Designing a minibinder against a DUF3168 domain-containing protein

The surface covered by the binder lay where a helix of the target, a DUF3168 domain-containing protein, ran beside an exposed strand. It offered backbone hydrogen bonds, nonpolar side chains and a rim of charged residues.

Target sequence: MVDIKQIYFDLGNAVKGICDKVYPRNRPKAVDTKIGSYIVVSLPYSIRNNEMNYDGSYNDYTTTIQIEVYVRDKASSANPNGFSPSEMDKKVKAVLERFPISTDNIIVTRPNVAIQADDGAGFSVTIIQGRLRTR

Starting binder, 67 residues: SERDRLIRRIRRLERRVEDYARRTGEGISIEVRLSARVDEEDLRSVLRIIRALLEVNGVPELFEGVN

This is the structural model for those sequences.
Amino acid sequence: MVDIKQIYFDLGNAVKGICDKVYPRNRPKAVDTKIGSYIVVSLPYSIRNNEMNYDGSYNDYTTTIQIEVYVRDKASSANPNGFSPSEMDKKVKAVLERFPISTDNIIVTRPNVAIQADDGAGFSVTIIQGRLRTR
Amino acid sequence: SERDRLIRRIRRLERRVEDYARRTGEGISIEVRLSARVDEEDLRSVLRIIRALLEVNGVPELFEGVN
């Protein structure tokens, strides 16, 4: 049986060192100007396992996890709202290479990617989703 | 234009992955949202990310043959 706090800890550890910061649950309202990239790990569907009324021996239940990679836009005269593709590419590839995320508590596989070039708030974002199974 | 060609390739890859997922029951998907200001460098980065995703999911062949 796995609690939500442990899942966030495991997810954060799995993606640490790729960006300047890792945040749980929610995108921060503001980040220090020196932060050039960050990751948000979240569970867009609550892990409320109604089937855990068994003895907790079953791990067929899955949910979606979300890893959001943010990279600060680099404006230029040629692209004043510029997307930073080389930095995003590096960060996303590093996250994808951490899969399968396997700990004593969870396994996360089958990453899916949604890519946004510019979020209008000074960062570009790539959203990676994966399938979590509890152990 | 090269930009338009790259955009079309990304859209074909999205459809190819969707068809694969439907055919096999696999949960892989790609959804790309592009601003009107994307350039060729941006699009090539998107293609590299798509390639990496397909490799991690064990289906690198889905990237091949889409131009």
């Amino acid at each position: 049986m796995v609690d939500i706090k442990q899942i966030y800890f495991d997810l954060g550890n799995a993606v640490k060192g790729i960006c300047d910061k890792v945040y749980p649950r929610n995108r921060p309202k503001a980040v220090d100007t020196k932060i050039g990239s960050y990751i948000v790990v979240s569970l867009p569907y609550s892990i409320r396992n109604n089937e855990m009324n068994y003895d907790g021996s079953y791990n067929d239940y899955t949910t979606t996890i979300q890893i959001e990679v943010y990279v600060r836009d680099k404006a230029s005269s040629a692209n004043p709202n510029g997307f930073s593709p080389s930095e995003m590419d590096k960060k996303v590839k590093a996250v994808l290479e951490r899969f399968p995320i396997s700990t004593d508590n969870i396994i996360v596989t089958r990453p899916n990617v949604a890519i946004q070039a510019d979020d209008g708030a000074g960062f570009s974002v790539t959203i990676i989703q994966g399938r979590l199974r509890t152990r | 234009s090269e930009r338009d060609r790259l955009i079309r390739r990304i859209r074909r890859l999205e459809r190819r992955v969707e068809d694969y997922a439907r055919r096999t029951g696999e949960g892989i998907s790609i959804e790309v949202r592009l601003s009107a200001r994307v350039d060729e460098e941006d699009l090539r980065s998107v293609l590299r990310i798509i390639r990496a995703l397909l490799e991690v999911n064990g289906v690198p062949e889905l990237f091949e043959g889409v131009n």

All structures and binding effects here were model predictions, and experiments might disagree. Each mutant was built on and compared with the template, the best design up to that point. Every replacement was in the binder.

1. The first mutant, V32R in the strand and S35Y in the following loop, was predicted to perform worse than the template. Neither design could be placed reliably on the target, so no contacts explained the difference.

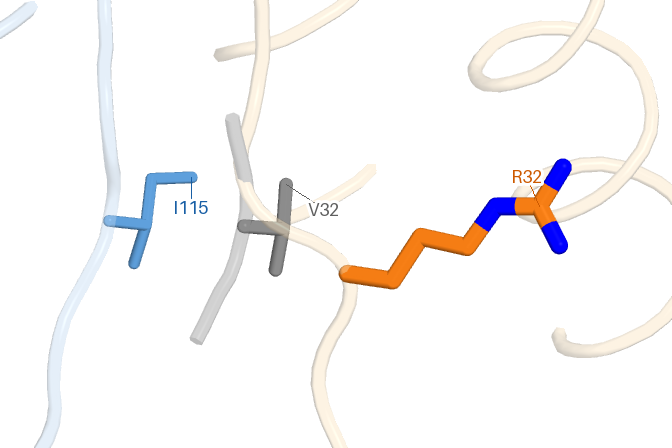
V32R near the target's I115, with the old side chain gray, the new one orange and target residues blue. Throughout, dashed lines are the polar contacts of just the one model drawn; a bond that most other predictions lack is treated as absent in the text.

2. With E26A in a loop and E41I in the second helix, predicted binding decreased. Two negative charges gave way to nonpolar groups, but the binding position stayed uncertain and the cause unclear.

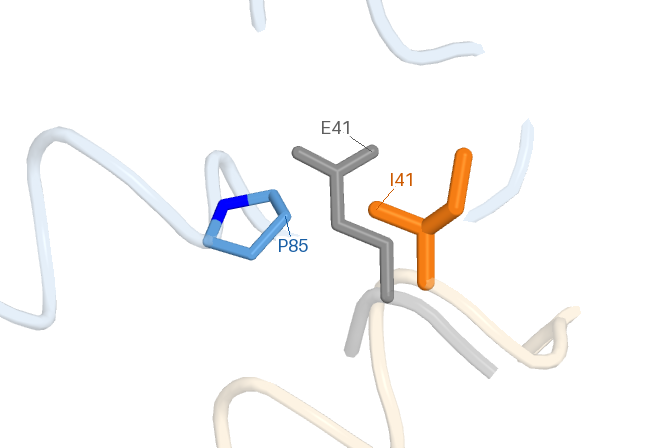
E41I near the target's P85.

3. The mutant carrying S29Y in the strand and R48L in the second helix was expected to bind about as avidly as the template. Adding a ring and removing a positive charge still produced no settled interface.

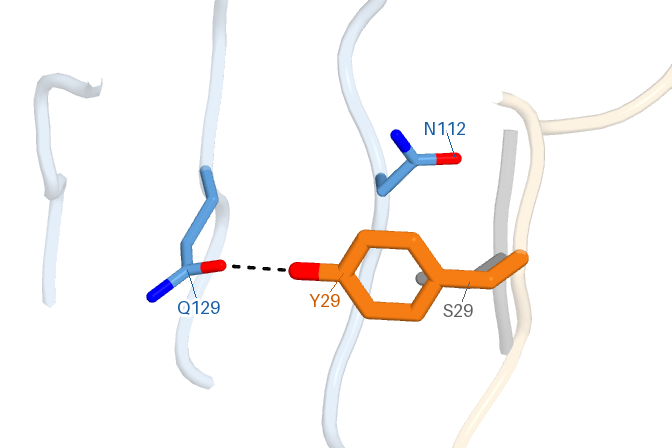
S29Y near the target's N112 and Q129.

4. After D42L, S45L and N57M, all in the second helix, the binder showed a loss in computed affinity. Making this helix greasier did not yield a dependable docking arrangement.

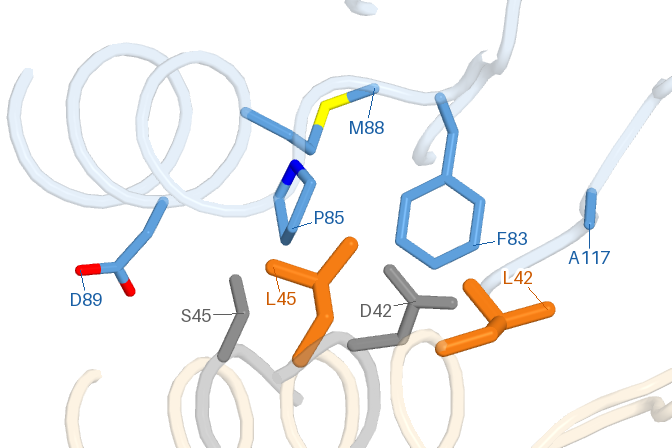
S45L and D42L near the target's F83, P85, M88, D89 and A117.

5. The L53F mutant, altered in the second helix, was predicted to bind more strongly and became the template. A well-defined complex appeared, with F53 resting against the target's N112 and V113. The broad, rigid ring probably fitted this stretch of strand better than leucine, helping anchor the binder.

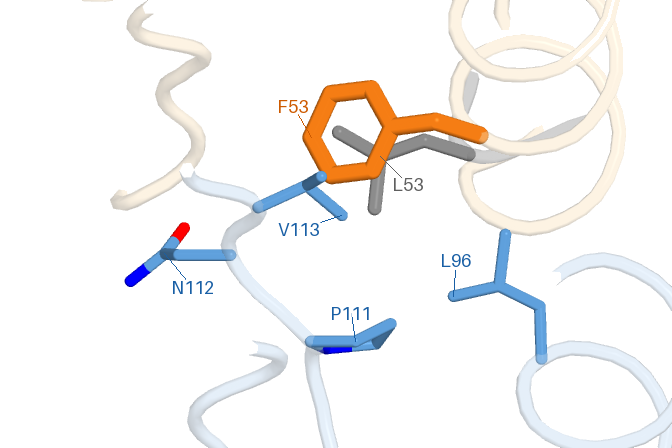
L53F near the target's L96, P111, N112 and V113.

6. With S29Y alone, the mutant was predicted to perform far worse than the template. S29 had made backbone hydrogen bonds with the target's N112 and V113; with tyrosine, the model no longer found a reliable placement. The ring may have been hard to accommodate with the surrounding binder residues unchanged.

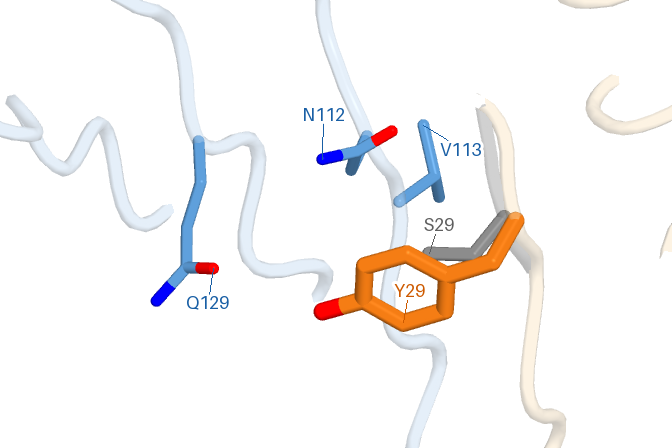
S29Y, laid onto the earlier design's pose, near the target's N112, V113 and Q129.

7. For R33Q in the strand with A52F in the second helix, modelled binding fell. R33 had paired through its backbone with the target's I115 and A117 and leaned on Q116, while A52 had sat against the target's K93. The docking became uncertain, possibly because phenylalanine crowded a site suited to alanine.

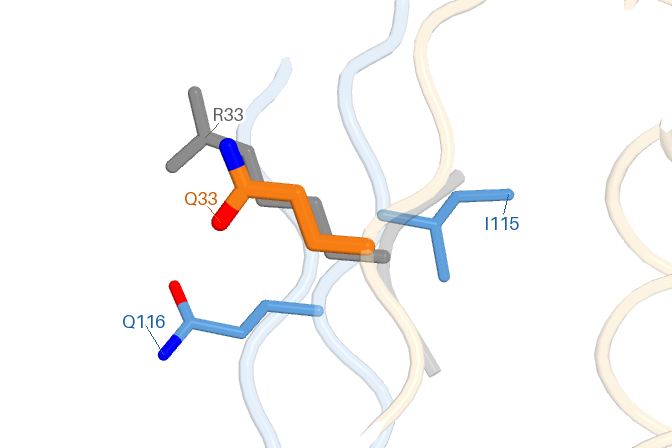
R33Q near the target's I115 and Q116.

8. The S45N mutant, changed in the second helix, was predicted to bind far less avidly. S45 had nestled against the target's P85 and hydrogen-bonded to its backbone, and without it no clear interface formed. Asparagine can also donate hydrogen bonds, so the problem was probably size or geometry.

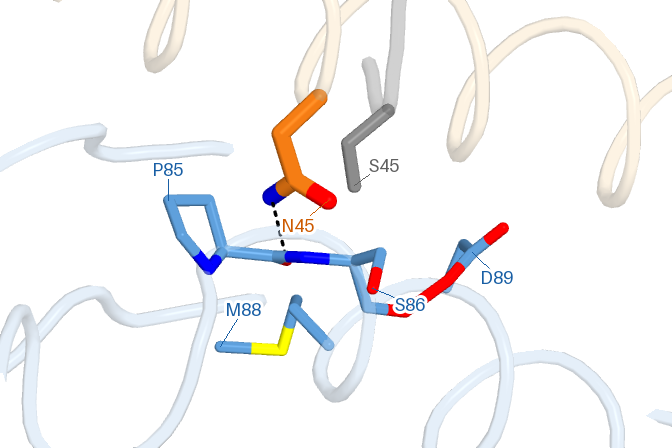
S45N near the target's P85, S86, M88 and D89.

9. Combining R33F with the loop replacement R37M brought a large loss in predicted affinity. R33 had joined the strand pairing, and R37 had just grazed the target's D118. The mutant lacked both positive charges and had no dependable placement, but neither replacement could be blamed individually.

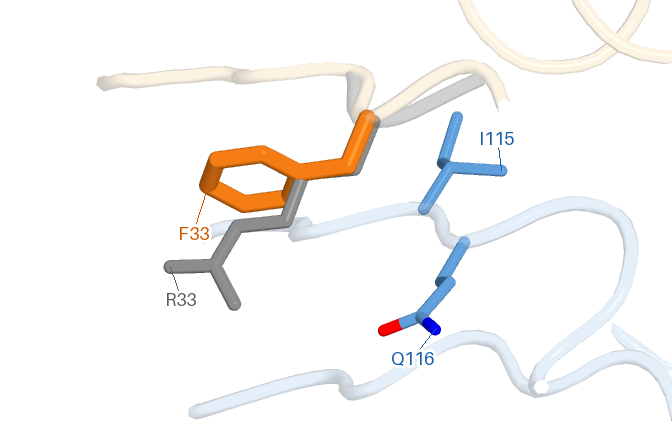
R33F, laid onto the earlier design's pose, near the target's I115 and Q116.

10. With S29Y and I30V in the strand and V46A in the second helix, the mutant was computed to bind about as strongly as the template, which was retained. Y29 lost serine's backbone bond to the target's V113, but kept the one to N112, packed against that residue and hydrogen-bonded to Q129. V30, like I30, only brushed the target's V113, and A46 gave up most of valine's contact with I115. The binder's G27 gained a bond to the target's N112, while its S35 left the target's D118. Compared with mutant 6, the smaller side chains apparently made tyrosine tolerable.

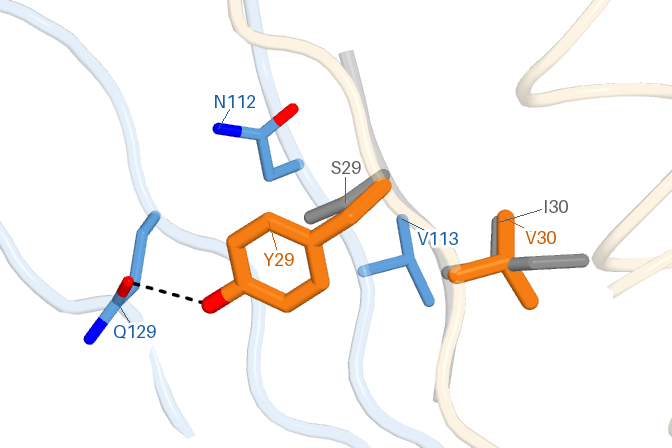
S29Y and I30V near the target's N112, V113 and Q129.

11. The mutant with V32L and A52Q was predicted to perform far worse. V32 had lain against the target's I115 and A52 against its K93, and the mutant could not be docked with confidence. Both enlargements of position 52 had now accompanied losses, hinting at limited room, though neither was tested alone.

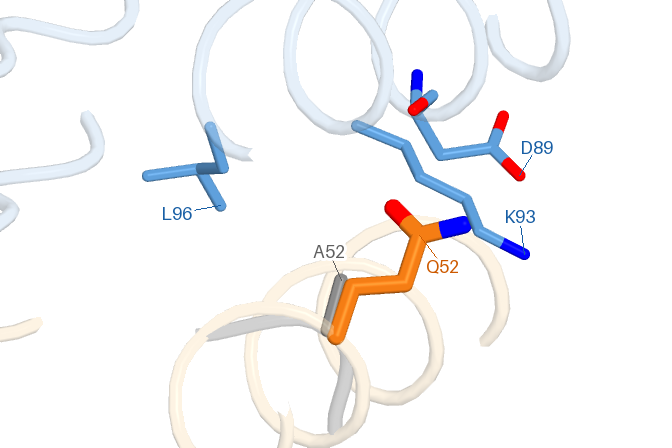
A52Q, laid onto the earlier design's pose, near the target's D89, K93 and L96.

12. When the loop replacement G27D accompanied S29Y, predicted binding increased, and this mutant became the template. Where glycine had hardly reached the target's N112, D27 made a backbone hydrogen bond to it. Y29 again engaged the target's N112 and Q129, and the binder's S45 gained contact with the target's D89. Since S29Y alone had been very costly on the same template, aspartate made the difference, perhaps by steadying the loop near the target's positive R131.

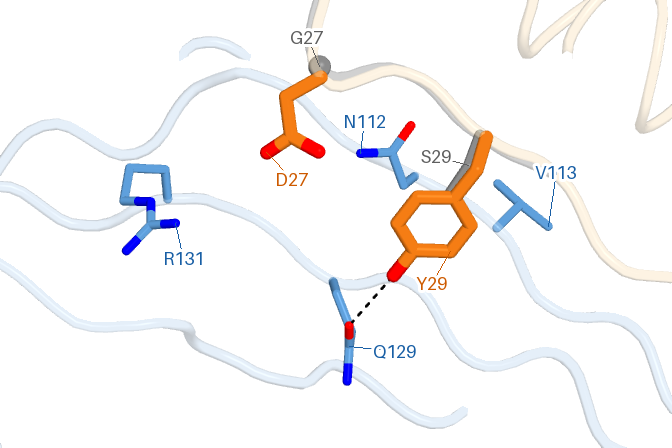
S29Y and G27D near the target's N112, V113, Q129 and R131.

13. The R33W mutant was expected to bind about as avidly as the template and was not kept. Tryptophan preserved the backbone bonds to the target's I115 and A117 and added packing on Q116. On this template, the position seemed to contribute mainly through its backbone, which cautioned against blaming the ring for mutant 9.

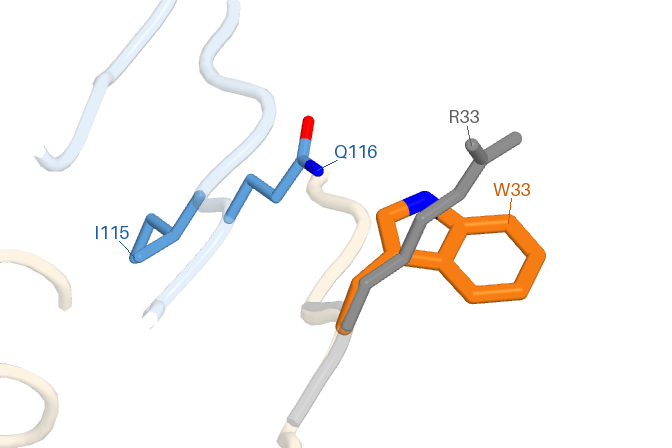
R33W near the target's I115 and Q116.

14. After I30Y, together with E41Q and I49L in the second helix, computed affinity dropped sharply. I30 had skimmed the target's V113, E41 had rested on its P85, and I49 had fitted among its D89, V92 and I115. No reliable complex remained. A bulky tyrosine or a differently branched leucine could have disturbed the packing, but the effects were not separated.

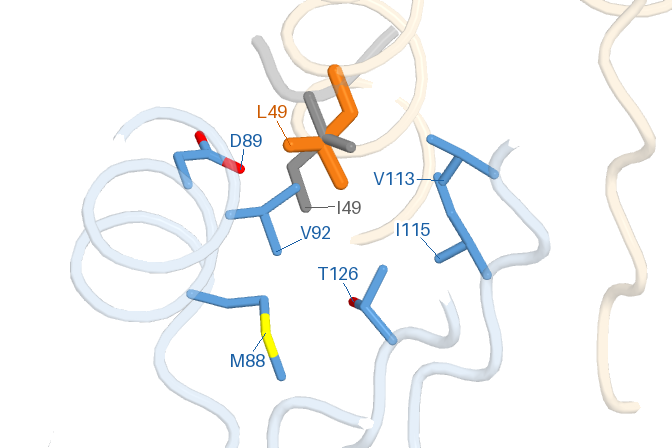
I49L near the target's M88, D89, V92, V113, I115 and T126.

15. With V32L and the loop replacements I28F and S35R, the mutant was predicted to bind much less strongly. F28 still only grazed the target's N112, and L32 still met its I115. R35 traded serine's hydrogen bond to the target's D118 for simple packing, with no salt bridge. The binder's D42 gained contact with the target's F83, but the R33 backbone bond to the target's A117 and the D39 salt bridge to the target's K74 vanished. This suggested that one end of the interface had shifted.

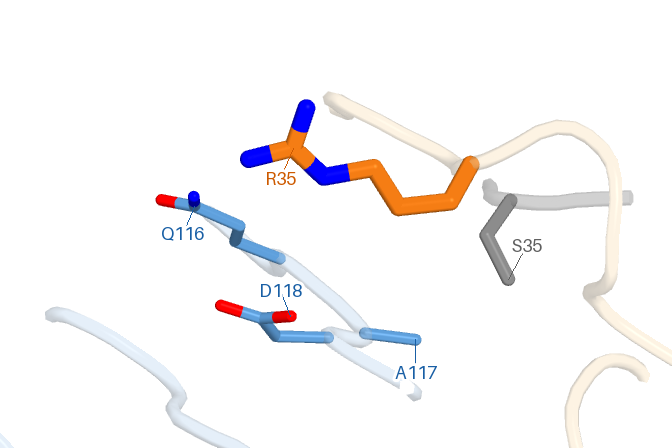
S35R near the target's Q116, A117 and D118.

16. The mutant combining I30V with L43A and V46A in the second helix was predicted to perform better and became the template. V30 packed against the target's V113, which isoleucine had only brushed. A46 withdrew from the target's I115, and position 43 had no lasting target contact before or after. Together, the smaller side chains may have let the binder's strand settle closer.

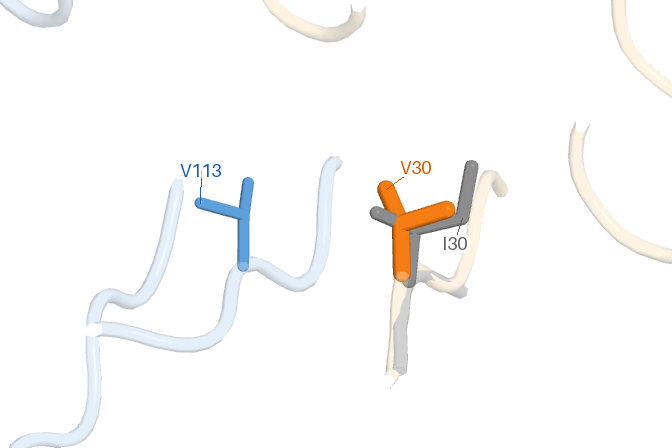
I30V near the target's V113.

17. With E31S in the strand, plus E41I and N57M, modelled binding decreased greatly. S31 kept the backbone bonds to the target's V113 and I115 and the contact with A114, and I41 still lay on the target's P85. M57 packed on the target's P111 but could not reproduce asparagine's hydrogen bond to its backbone. The binder's A46 regained contact with the target's I115, while V30 lost its packing on the target's V113, and both D39 and D42 lost salt bridges to the target's K74. The missing polar links plausibly outweighed the new packing.

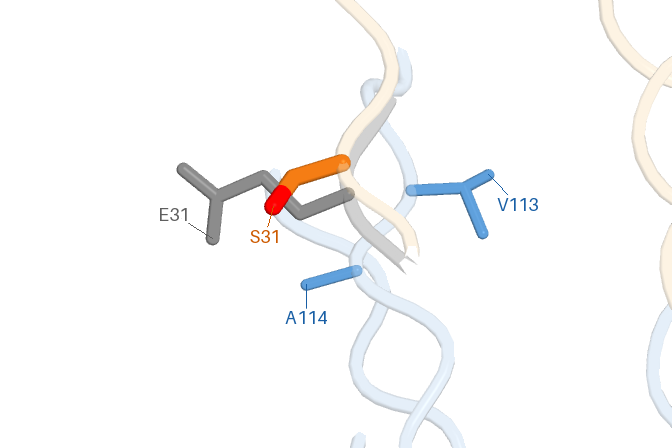
E31S near the target's V113 and A114.

The best design was mutant 16, which carried G27D, S29Y, I30V, L43A, V46A and L53F. It was predicted to bind far better than the starting design, with a confidently modelled interface.

Final sequence: SERDRLIRRIRRLERRVEDYARRTGEDIYVEVRLSARVDEEDARSALRIIRAFLEVNGVPELFEGVN

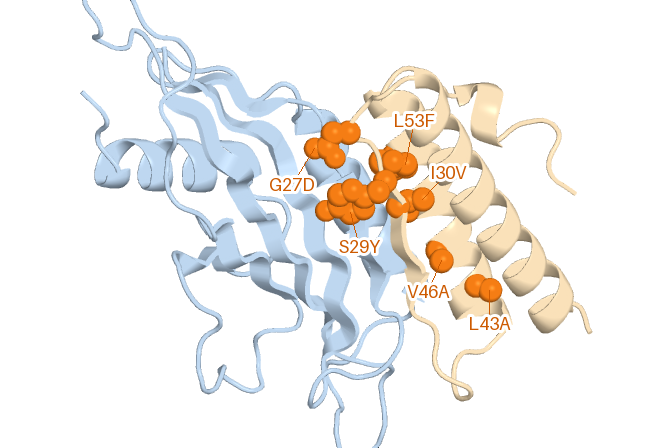
The final complex, with the target pale blue, the binder pale orange and side chains that differ from the start as orange spheres.

The predictions favored a binder that paired a strand, through the backbone of E31 and R33, with the target's V113, I115 and A117. Nonpolar packing came from an aromatic F53 on the target's N112 and V113, compact V30 and V32 on its V113 and I115, I49 on its V92 and I115, and V56 on its L96 and P111. Small side chains suited binder positions 45 and 52, facing the target's helix, and the binder's S45 and N57 supplied hydrogen bonds to the backbone of the target's P85 and P111.

Around the rim, the favored design matched charges: its D27 with the target's R131, D39 and D42 with the target's K74, R37 with the target's D118, and R48 with the target's D89. Tyrosine at binder position 29 was favored alongside D27. The predictions argued against introducing that tyrosine alone or putting asparagine at 45. More tentatively, since these came in combinations, they discouraged enlarging positions 30, 32 and 52 or making 41 and 57 hydrophobic.